Substitutions in a nanobody against the ribonuclease P protein

Target, the protein component of ribonuclease P from Gammaproteobacteria: MSLAPNIQQTLNNVAFNSALSGRFTPQDRLLTEHEYSYVFADPIKSADSCYTVLARRSQRTGPRLGVIVSKKNVARATARNRLKRIVRESFRQHKINLPAFDVVVICKKNSARKINKKLFEQLQNHWKFLHNHAQ

Starting nanobody: DVQLVESGGGLVQPGGSLRLSCAASESIIRMYALAWYRQGPGEQRELVAVIDYGGKTAYADSVKGRFTISRDNAKNMVYLLMSNLRPEDTAVYYCNRFVGGPWGQGTQVTVSS

Predicted complex (target, then binder):
């Protein structure tokens, strides 16, 4: 199963996606240090030039997201906010099709210099990685 | 490998009821949103009902109020309770992950007087 057919299938099912999710809510977030530590303790890992993605099977009811963009890697607050928005939007778009992992996305320094299209493409590959490793 | 096994289809009269079952692995049931699809004679396969990880559901307009999708994670099962069946519900019914994947053989539902 490839992410490309999954993405097309998700887009083709827009009416069902709207009825089922469509929003990024507090239930979709990793909120506490304990929740982040759970992932860090035993993750699967996917990394590229812009992101390190860590994931662990969720103990809750569906995929959840934590995003880390450090001041060390990305100095400007506006740039950090942009990067967080991109990751959250990509997660929101794919959520119903993602396996039920708790996911931490760490934005690397290089992510700040990439255009939105490239960042969404790289995130999509990471979501495919998660799909391939849920079995 | 066949990862999904549909059952419970049959011949039923209009207005009748039928419950379809889908057995799947724990990882499929627990890790994914799940769905029922159907394919009528000469038709493309269409999405009928979806249930997400937390039990939230959505339905095609043609079956709203008549069909109920449910899941039992402890038994690794997905169900479709079909009520007030109509001849146009005649189809082979398939379960799968909402994201898709390999298809099972399906189960035939025929609604005819």
């Amino acid at each position: 199963m490839s992410l490309a057919p999954n993405i097309q299938q998700t887009l083709n099912n827009v009416a069902f996606n709207s009825a089922l999710s469509g929003r990024f809510t507090p239930q979709d977030r990793l909120l506490t240090e304990h929740e982040y530590s759970y992932v860090f303790a035993d993750p699967i890992k996917s990394a590229d030039s812009c992101y390190t993605v860590l994931a662990r099977r969720s103990q809750r009811t569906g995929p959840r997201l934590g995003v880390i963009v450090s001041k060390k890697n990305v100095a400007r607050a506006t740039a950090r906010n942009r990067l967080k928005r991109i990751v959250r939007e990509s997660f929101r778009q794919h959520k119903i099709n993602l396996p039920a992992f708790d996911v931490v996305v760490i934005c690397k320094k290089n992510s700040a210099r990439k255009i939105n299209k490239k960042l969404f493409e790289q995130l999509q590959n990471h979501w495919k990685f998660l799909h391939n490793h849920a079995q | 490998d066949v990862q999904l096994v549909e059952s419970g289809g049959g011949l039923v009269q209009p207005g009748g009821s039928l419950r379809l079952s889908c057995a799947a692995s724990e990882s499929i049931i627990r890790m994914y949103a799940l769905a029922w699809y159907r394919q009528g004679p000469g038709e493309q396969r269409e999405l009928v009902a979806v249930i997400d990880y937390g039990g939230k559901t959505a339905y095609a307009d043609s079956v709203k109020g008549r069909f109920t999708i449910s899941r039992d994670n402890a038994k690794n099962m997905v169900y479709l309770l079909m009520s007030n069946l109509r001849p146009e519900d005649t189809a082979v019914y398939y379960c799968n992950r909402f994201v898709g994947g390999p298809w099972g053989q399906g189960t035939q539902v025929t609604v005819s007087s």

The target site includes a helical surface bearing Phe16 and Leu20, the segment from Arg57 to Pro63, the stretch from Lys95 to Phe101, and the chain's end around His131. Structures and binding outcomes here are all computer predictions, not measurements. Numbering is sequential along each chain, with no antibody scheme, and residues are the binder's unless identified as the target's.

1. Glutamate 26 to lysine, tyrosine 53 to arginine and phenylalanine 98 to glycine come together. Glu26 pairs with target Arg57, Tyr53 hydrogen-bonds to target backbone around Ile96, and Phe98 lies against target Phe16 and Ile96. Is the set beneficial, detrimental or neutral? Prediction: Strongly detrimental. No reliable pose emerges, so the blame cannot be apportioned.

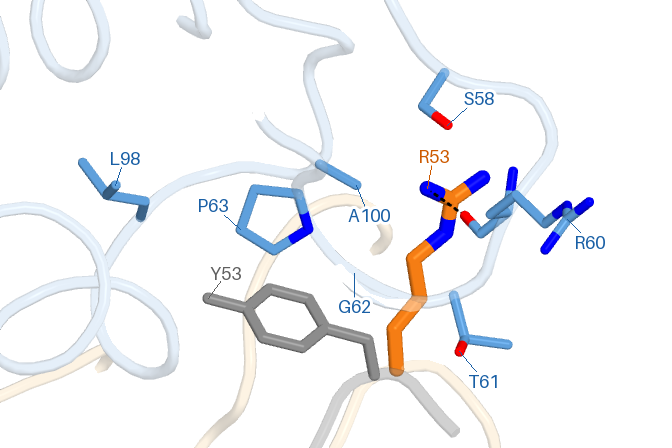
Tyrosine 53 (old side chain, gray) to arginine (new, orange), with target Thr61, Pro63 and Leu98 (blue). Throughout, dashed lines are the polar contacts of just the one model drawn; the description keeps to bonds found in a majority of the models.

2. Ala33 touches target Ile96, Val50 target Phe16 and Leu20, and Val99 target Asn6, Asn97 and His131. Do alanine 33 to histidine, valine 50 to leucine and valine 99 to isoleucine hurt binding? Prediction: No, it is essentially unchanged, and the start remains the running best. His33 hydrogen-bonds to target Ile96's backbone, Leu50 keeps the same partners, and Ile99 trades target Asn6 for Ile7. The pose shifts, and contacts lost elsewhere may offset any gain.

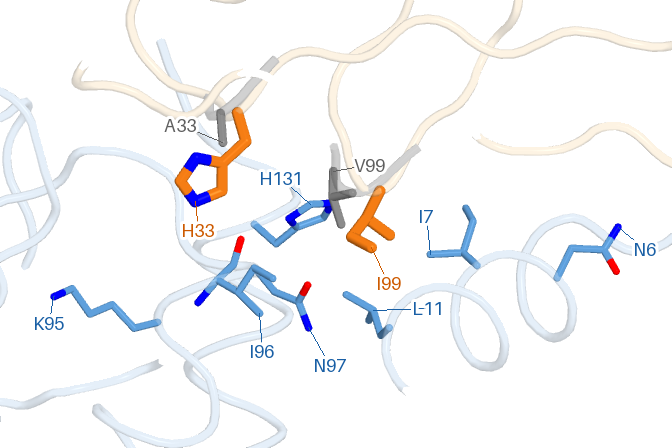
Valine 99 to isoleucine and alanine 33 to histidine, with target Ile7, Ile96 and Asn97.

3. Glu26, Arg30 and Met31 surround target Arg57, and Met31 also rests on target Pro99 through Phe101. Would glutamate 26 to tryptophan, arginine 30 to tyrosine and methionine 31 to aspartate outcompete the running best? Prediction: No, the design would plausibly lose badly. Its placement is uncertain; removing a salt bridge and putting charge against a nonpolar patch may both contribute.

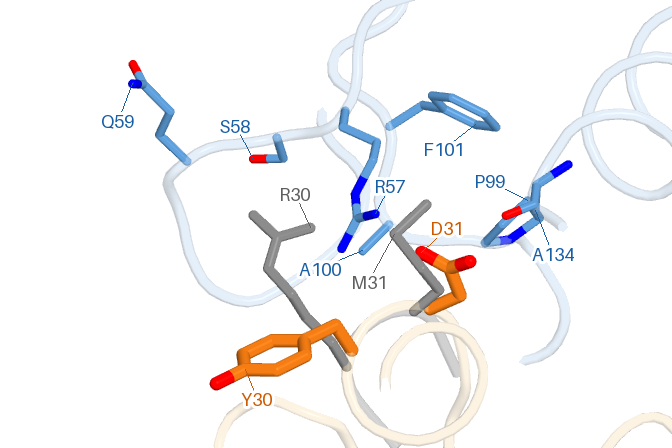
Methionine 31 to aspartate and arginine 30 to tyrosine, overlaid on the earlier pose, with target Arg57 and Phe101.

4. Arg30 hydrogen-bonds to target Ser58's backbone, Tyr53 sits against target Pro63 and Ile96, and Gly100 grazes target Gln9. Do arginine 30 to tryptophan, tyrosine 53 to alanine and glycine 100 to proline enhance binding? Prediction: No, they greatly reduce it. Without a dependable structure, losing the ring at 53 is only one possible cause.

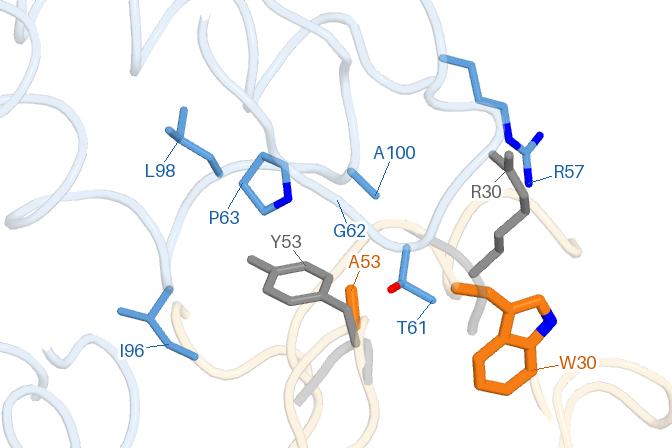
Tyrosine 53 to alanine and arginine 30 to tryptophan, with target Arg57, Pro63 and Ile96.

5. Tyr59 brushes target Phe16, Arg97 skims target His131, and Phe98 presses on target Phe16 and Ile96. How do tyrosine 59 to serine, arginine 97 to tyrosine and phenylalanine 98 to lysine look for binding? Prediction: Poor; binding deteriorates sharply. No clear pose results, though lysine's charge probably suits that hydrophobic patch badly.

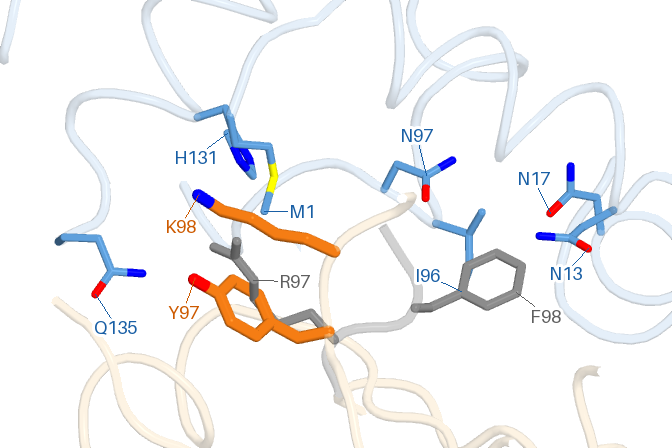
Phenylalanine 98 to lysine and arginine 97 to tyrosine, overlaid on the earlier pose, with target Ile96 and His131.

6. Tyr53 hydrogen-bonds to the backbone of target Lys95, Ile96 and Leu98, while Gly100 hardly reaches the target. Are tyrosine 53 to histidine and glycine 100 to serine together beneficial, detrimental or neutral? Prediction: Beneficial; both enter the running best. His53 contacts target Gly62, Pro63 and Ile96 and keeps the bond to target Leu98. Ser100 grazes target His131, whose backbone gains a hydrogen bond with binder Tyr32. That bond or the smaller ring may help, but neither substitution is isolated.

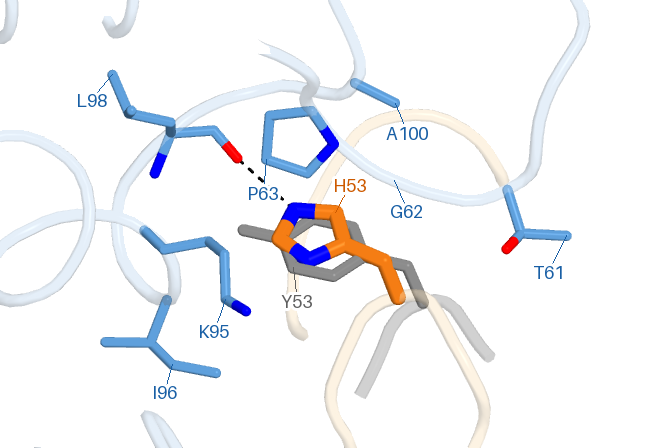
Tyrosine 53 to histidine, with target Gly62, Pro63, Ile96 and Leu98.

7. His53 lies beside target Pro63, while Val99 and Ser100 lightly touch target His131. Do histidine 53 to glutamate, valine 99 to arginine and serine 100 to tyrosine hurt binding? Prediction: Yes, severely. The binder cannot be placed reliably. Glutamate may fit poorly among backbone carbonyls, though the other substitutions could also matter.

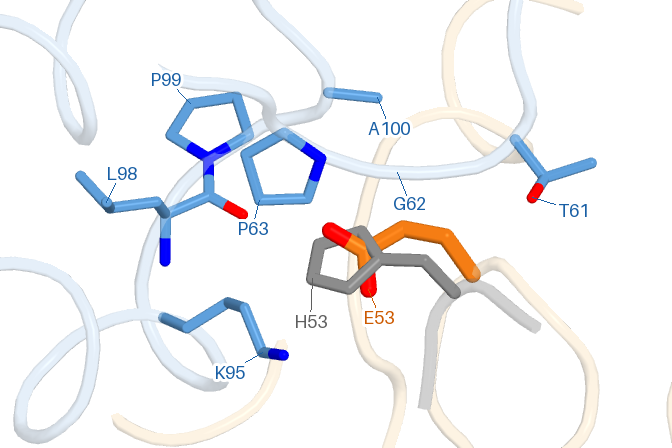
Histidine 53 to glutamate, overlaid on the earlier pose, with target Pro63, Lys95 and Leu98.

8. Met31 lies along target Pro99 through Phe101, and both His53 and Phe98 contact target Ile96. Would methionine 31 to tryptophan, histidine 53 to glutamine and phenylalanine 98 to asparagine outcompete the running best? Prediction: No, the design would plausibly fall far behind. Its pose is unresolved; crowding at 31 and lost nonpolar surface at 98 are possible causes.

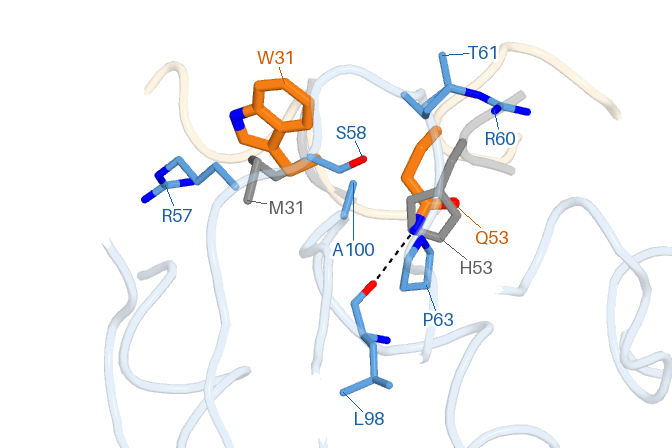
Methionine 31 to tryptophan and histidine 53 to glutamine, with target Arg57, Pro63 and Ala100.

9. Ile28 has no consistent partner, and Ala58 faces target Phe16 and Leu20. Do isoleucine 28 to threonine and alanine 58 to serine enhance binding? Prediction: No, they reduce it. Thr28 brushes target Arg57 and Ser58 keeps alanine's partners, but Glu26 loses its salt bridge and Tyr32 its hold on target His131. These indirect losses, or a hydroxyl on a nonpolar surface, may be responsible.

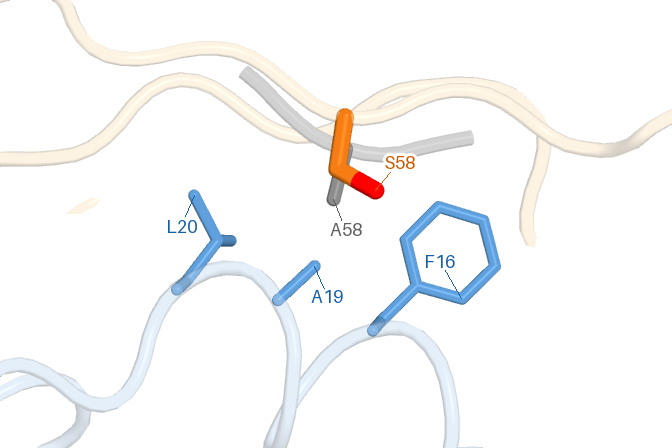
Alanine 58 to serine, with target Phe16, Ala19 and Leu20.

10. Tyr32 rests on target Pro99, His131 and Ala134, and Lys56 meets target Ala19 and Leu20. How do tyrosine 32 to histidine and lysine 56 to arginine look for binding? Prediction: Poor; binding deteriorates. Both new residues hydrogen-bond to target backbone, but His32 packs only against target Pro99, and Arg56 approaches target Lys95. Reduced packing and charge repulsion may outweigh the new bonds.

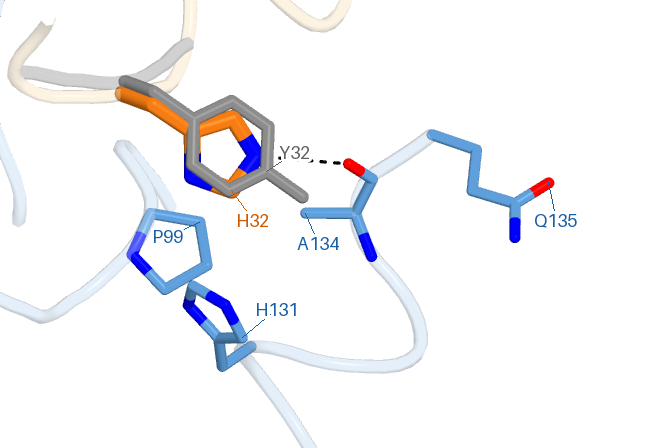
Tyrosine 32 to histidine, with target Pro99, His131 and Ala134.

11. Ser27 grazes target Gln135, Thr57 skims target Leu20, and Phe98 contacts target Phe16 and Ile96. Are serine 27 to glutamate, threonine 57 to aspartate and phenylalanine 98 to tryptophan together beneficial, detrimental or neutral? Prediction: Strongly detrimental. Yet Glu27 forms a salt bridge with target Arg57, and Trp98 packs more widely and hydrogen-bonds to target Asn97. The contacts do not explain this result.

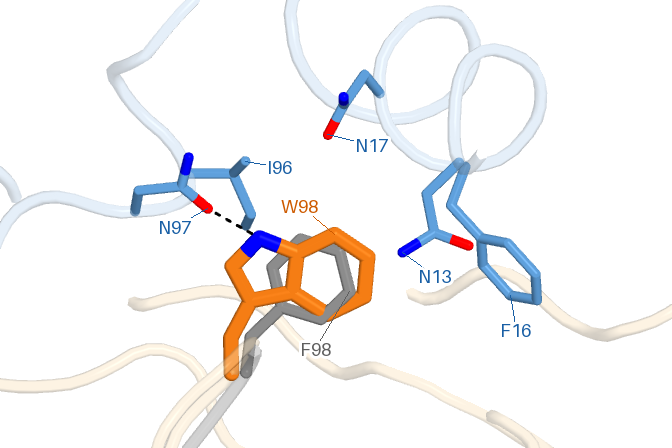
Phenylalanine 98 to tryptophan, with target Phe16, Ile96 and Asn97.

12. Glu26 pairs with target Arg57, Ser27 brushes the target's tail, and Tyr32 hydrogen-bonds to target His131's backbone. Do glutamate 26 to tyrosine, serine 27 to arginine and tyrosine 32 to phenylalanine hurt binding? Prediction: Yes, they do. Tyr26 and Arg27 find no stable partners, and Phe32 keeps the packing without the hydrogen bond. The lost polar interactions are a likely cause.

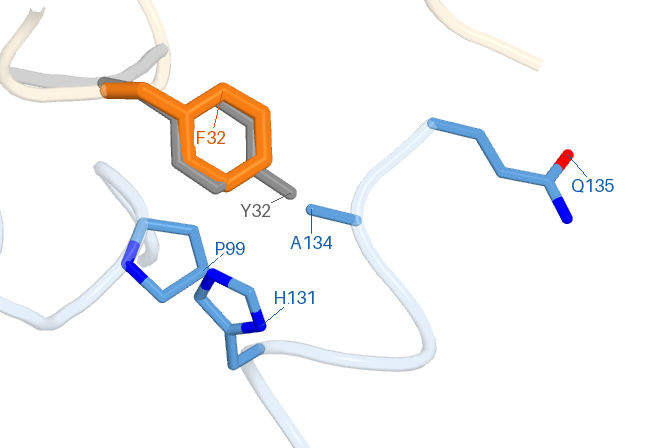
Tyrosine 32 to phenylalanine, with target Pro99, His131 and Ala134.

13. Ala58 sits on target Phe16 and Leu20, and Arg97 just reaches target His131 and Gln135. Would alanine 58 to tryptophan and arginine 97 to histidine outcompete the running best? Prediction: No, the design would plausibly lose. Trp58 contacts target Ala19 instead, His97 has no lasting contact, and Lys56 loses its hydrogen bond. Tryptophan may be too bulky for this helix face.

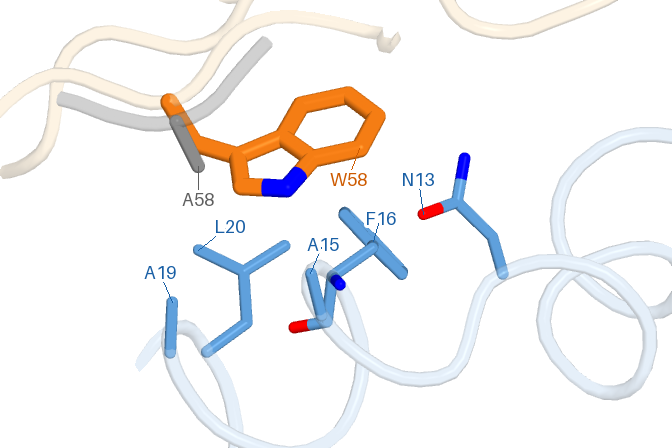
Alanine 58 to tryptophan, with target Phe16, Ala19 and Leu20.

14. Tyr59 grazes target Phe16, Phe98 lies against target Phe16 and Ile96, and Ser100 skims target His131. Do tyrosine 59 to alanine, phenylalanine 98 to leucine and serine 100 to glycine enhance binding? Prediction: Yes, and all three carry forward. Ala59 brushes target Ala15 and Phe16, Leu98 packs only against target Ile96, and the restored Gly100 has no regular partner. Leucine may preserve hydrophobic character with an easier fit, but the contacts offer no clear explanation.

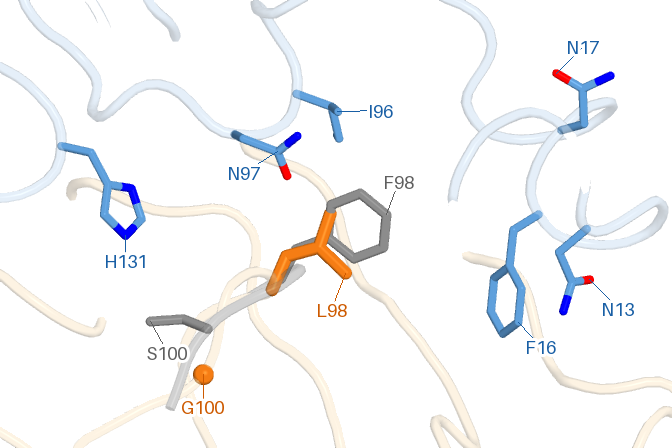
Phenylalanine 98 to leucine and serine 100 to glycine, with target Phe16, Ile96 and His131.

15. Val50 and Ala58 both touch target Phe16 and Leu20, while Gly54 just reaches target Thr61. How do valine 50 to methionine, glycine 54 to histidine and alanine 58 to valine look for binding? Prediction: Promising; binding improves, and all three are kept. Met50 spans target Phe16 and Ile96, and Val58 meets target Phe16 and Ala19. His54 contacts target Gln27 and hydrogen-bonds to target Thr61. Better hydrophobic filling and the added polar contact may share the credit.

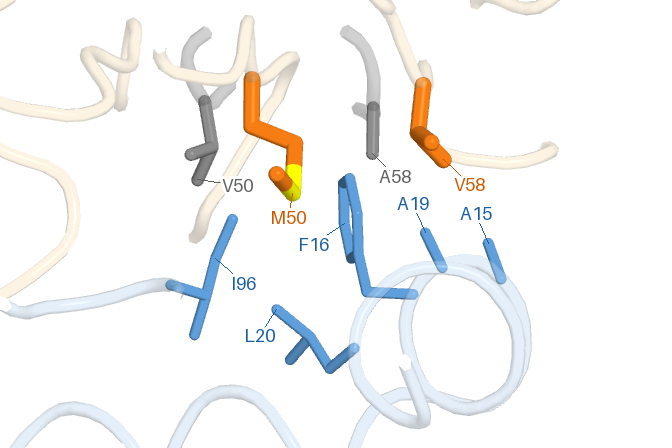
Alanine 58 to valine and valine 50 to methionine, with target Phe16, Ala19 and Ile96.

Design 15 is the overall best, predicted to bind far better than the start: DVQLVESGGGLVQPGGSLRLSCAASESIIRMYALAWYRQGPGEQRELVAMIDHHGKTVAADSVKGRFTISRDNAKNMVYLLMSNLRPEDTAVYYCNRLVGGPWGQGTQVTVSS

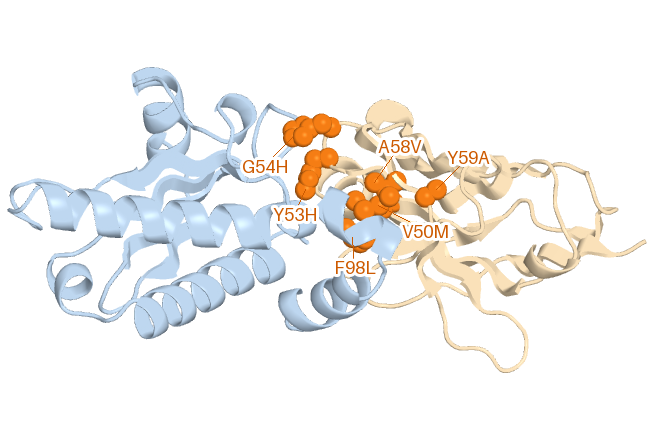
The final complex, with the target pale blue, the binder pale orange and side chains that differ from the start as orange spheres.

The predictions favor a binder that covers target Phe16 and Ile96 with moderately sized nonpolar side chains: Met50, Val58 and Leu98. Beside the target loop from Thr61 to Pro63, they favor compact rings that can hydrogen-bond, His53 and His54. In the first binding loop, they favor keeping acidic Glu26 opposite target Arg57, flexible, nonpolar Met31 along target Pro99 through Phe101, and Tyr32, with both ring and hydroxyl, against target His131.

The predictions disfavor designs that remove the acid at 26, replace Met31 or Tyr32, lack a ring at 53, put serine or tryptophan at 58, or put glycine, a polar residue or tryptophan at 98. Added contacts alone do not ensure better predicted binding. Because every design combines substitutions, each preference for a single position remains an inference.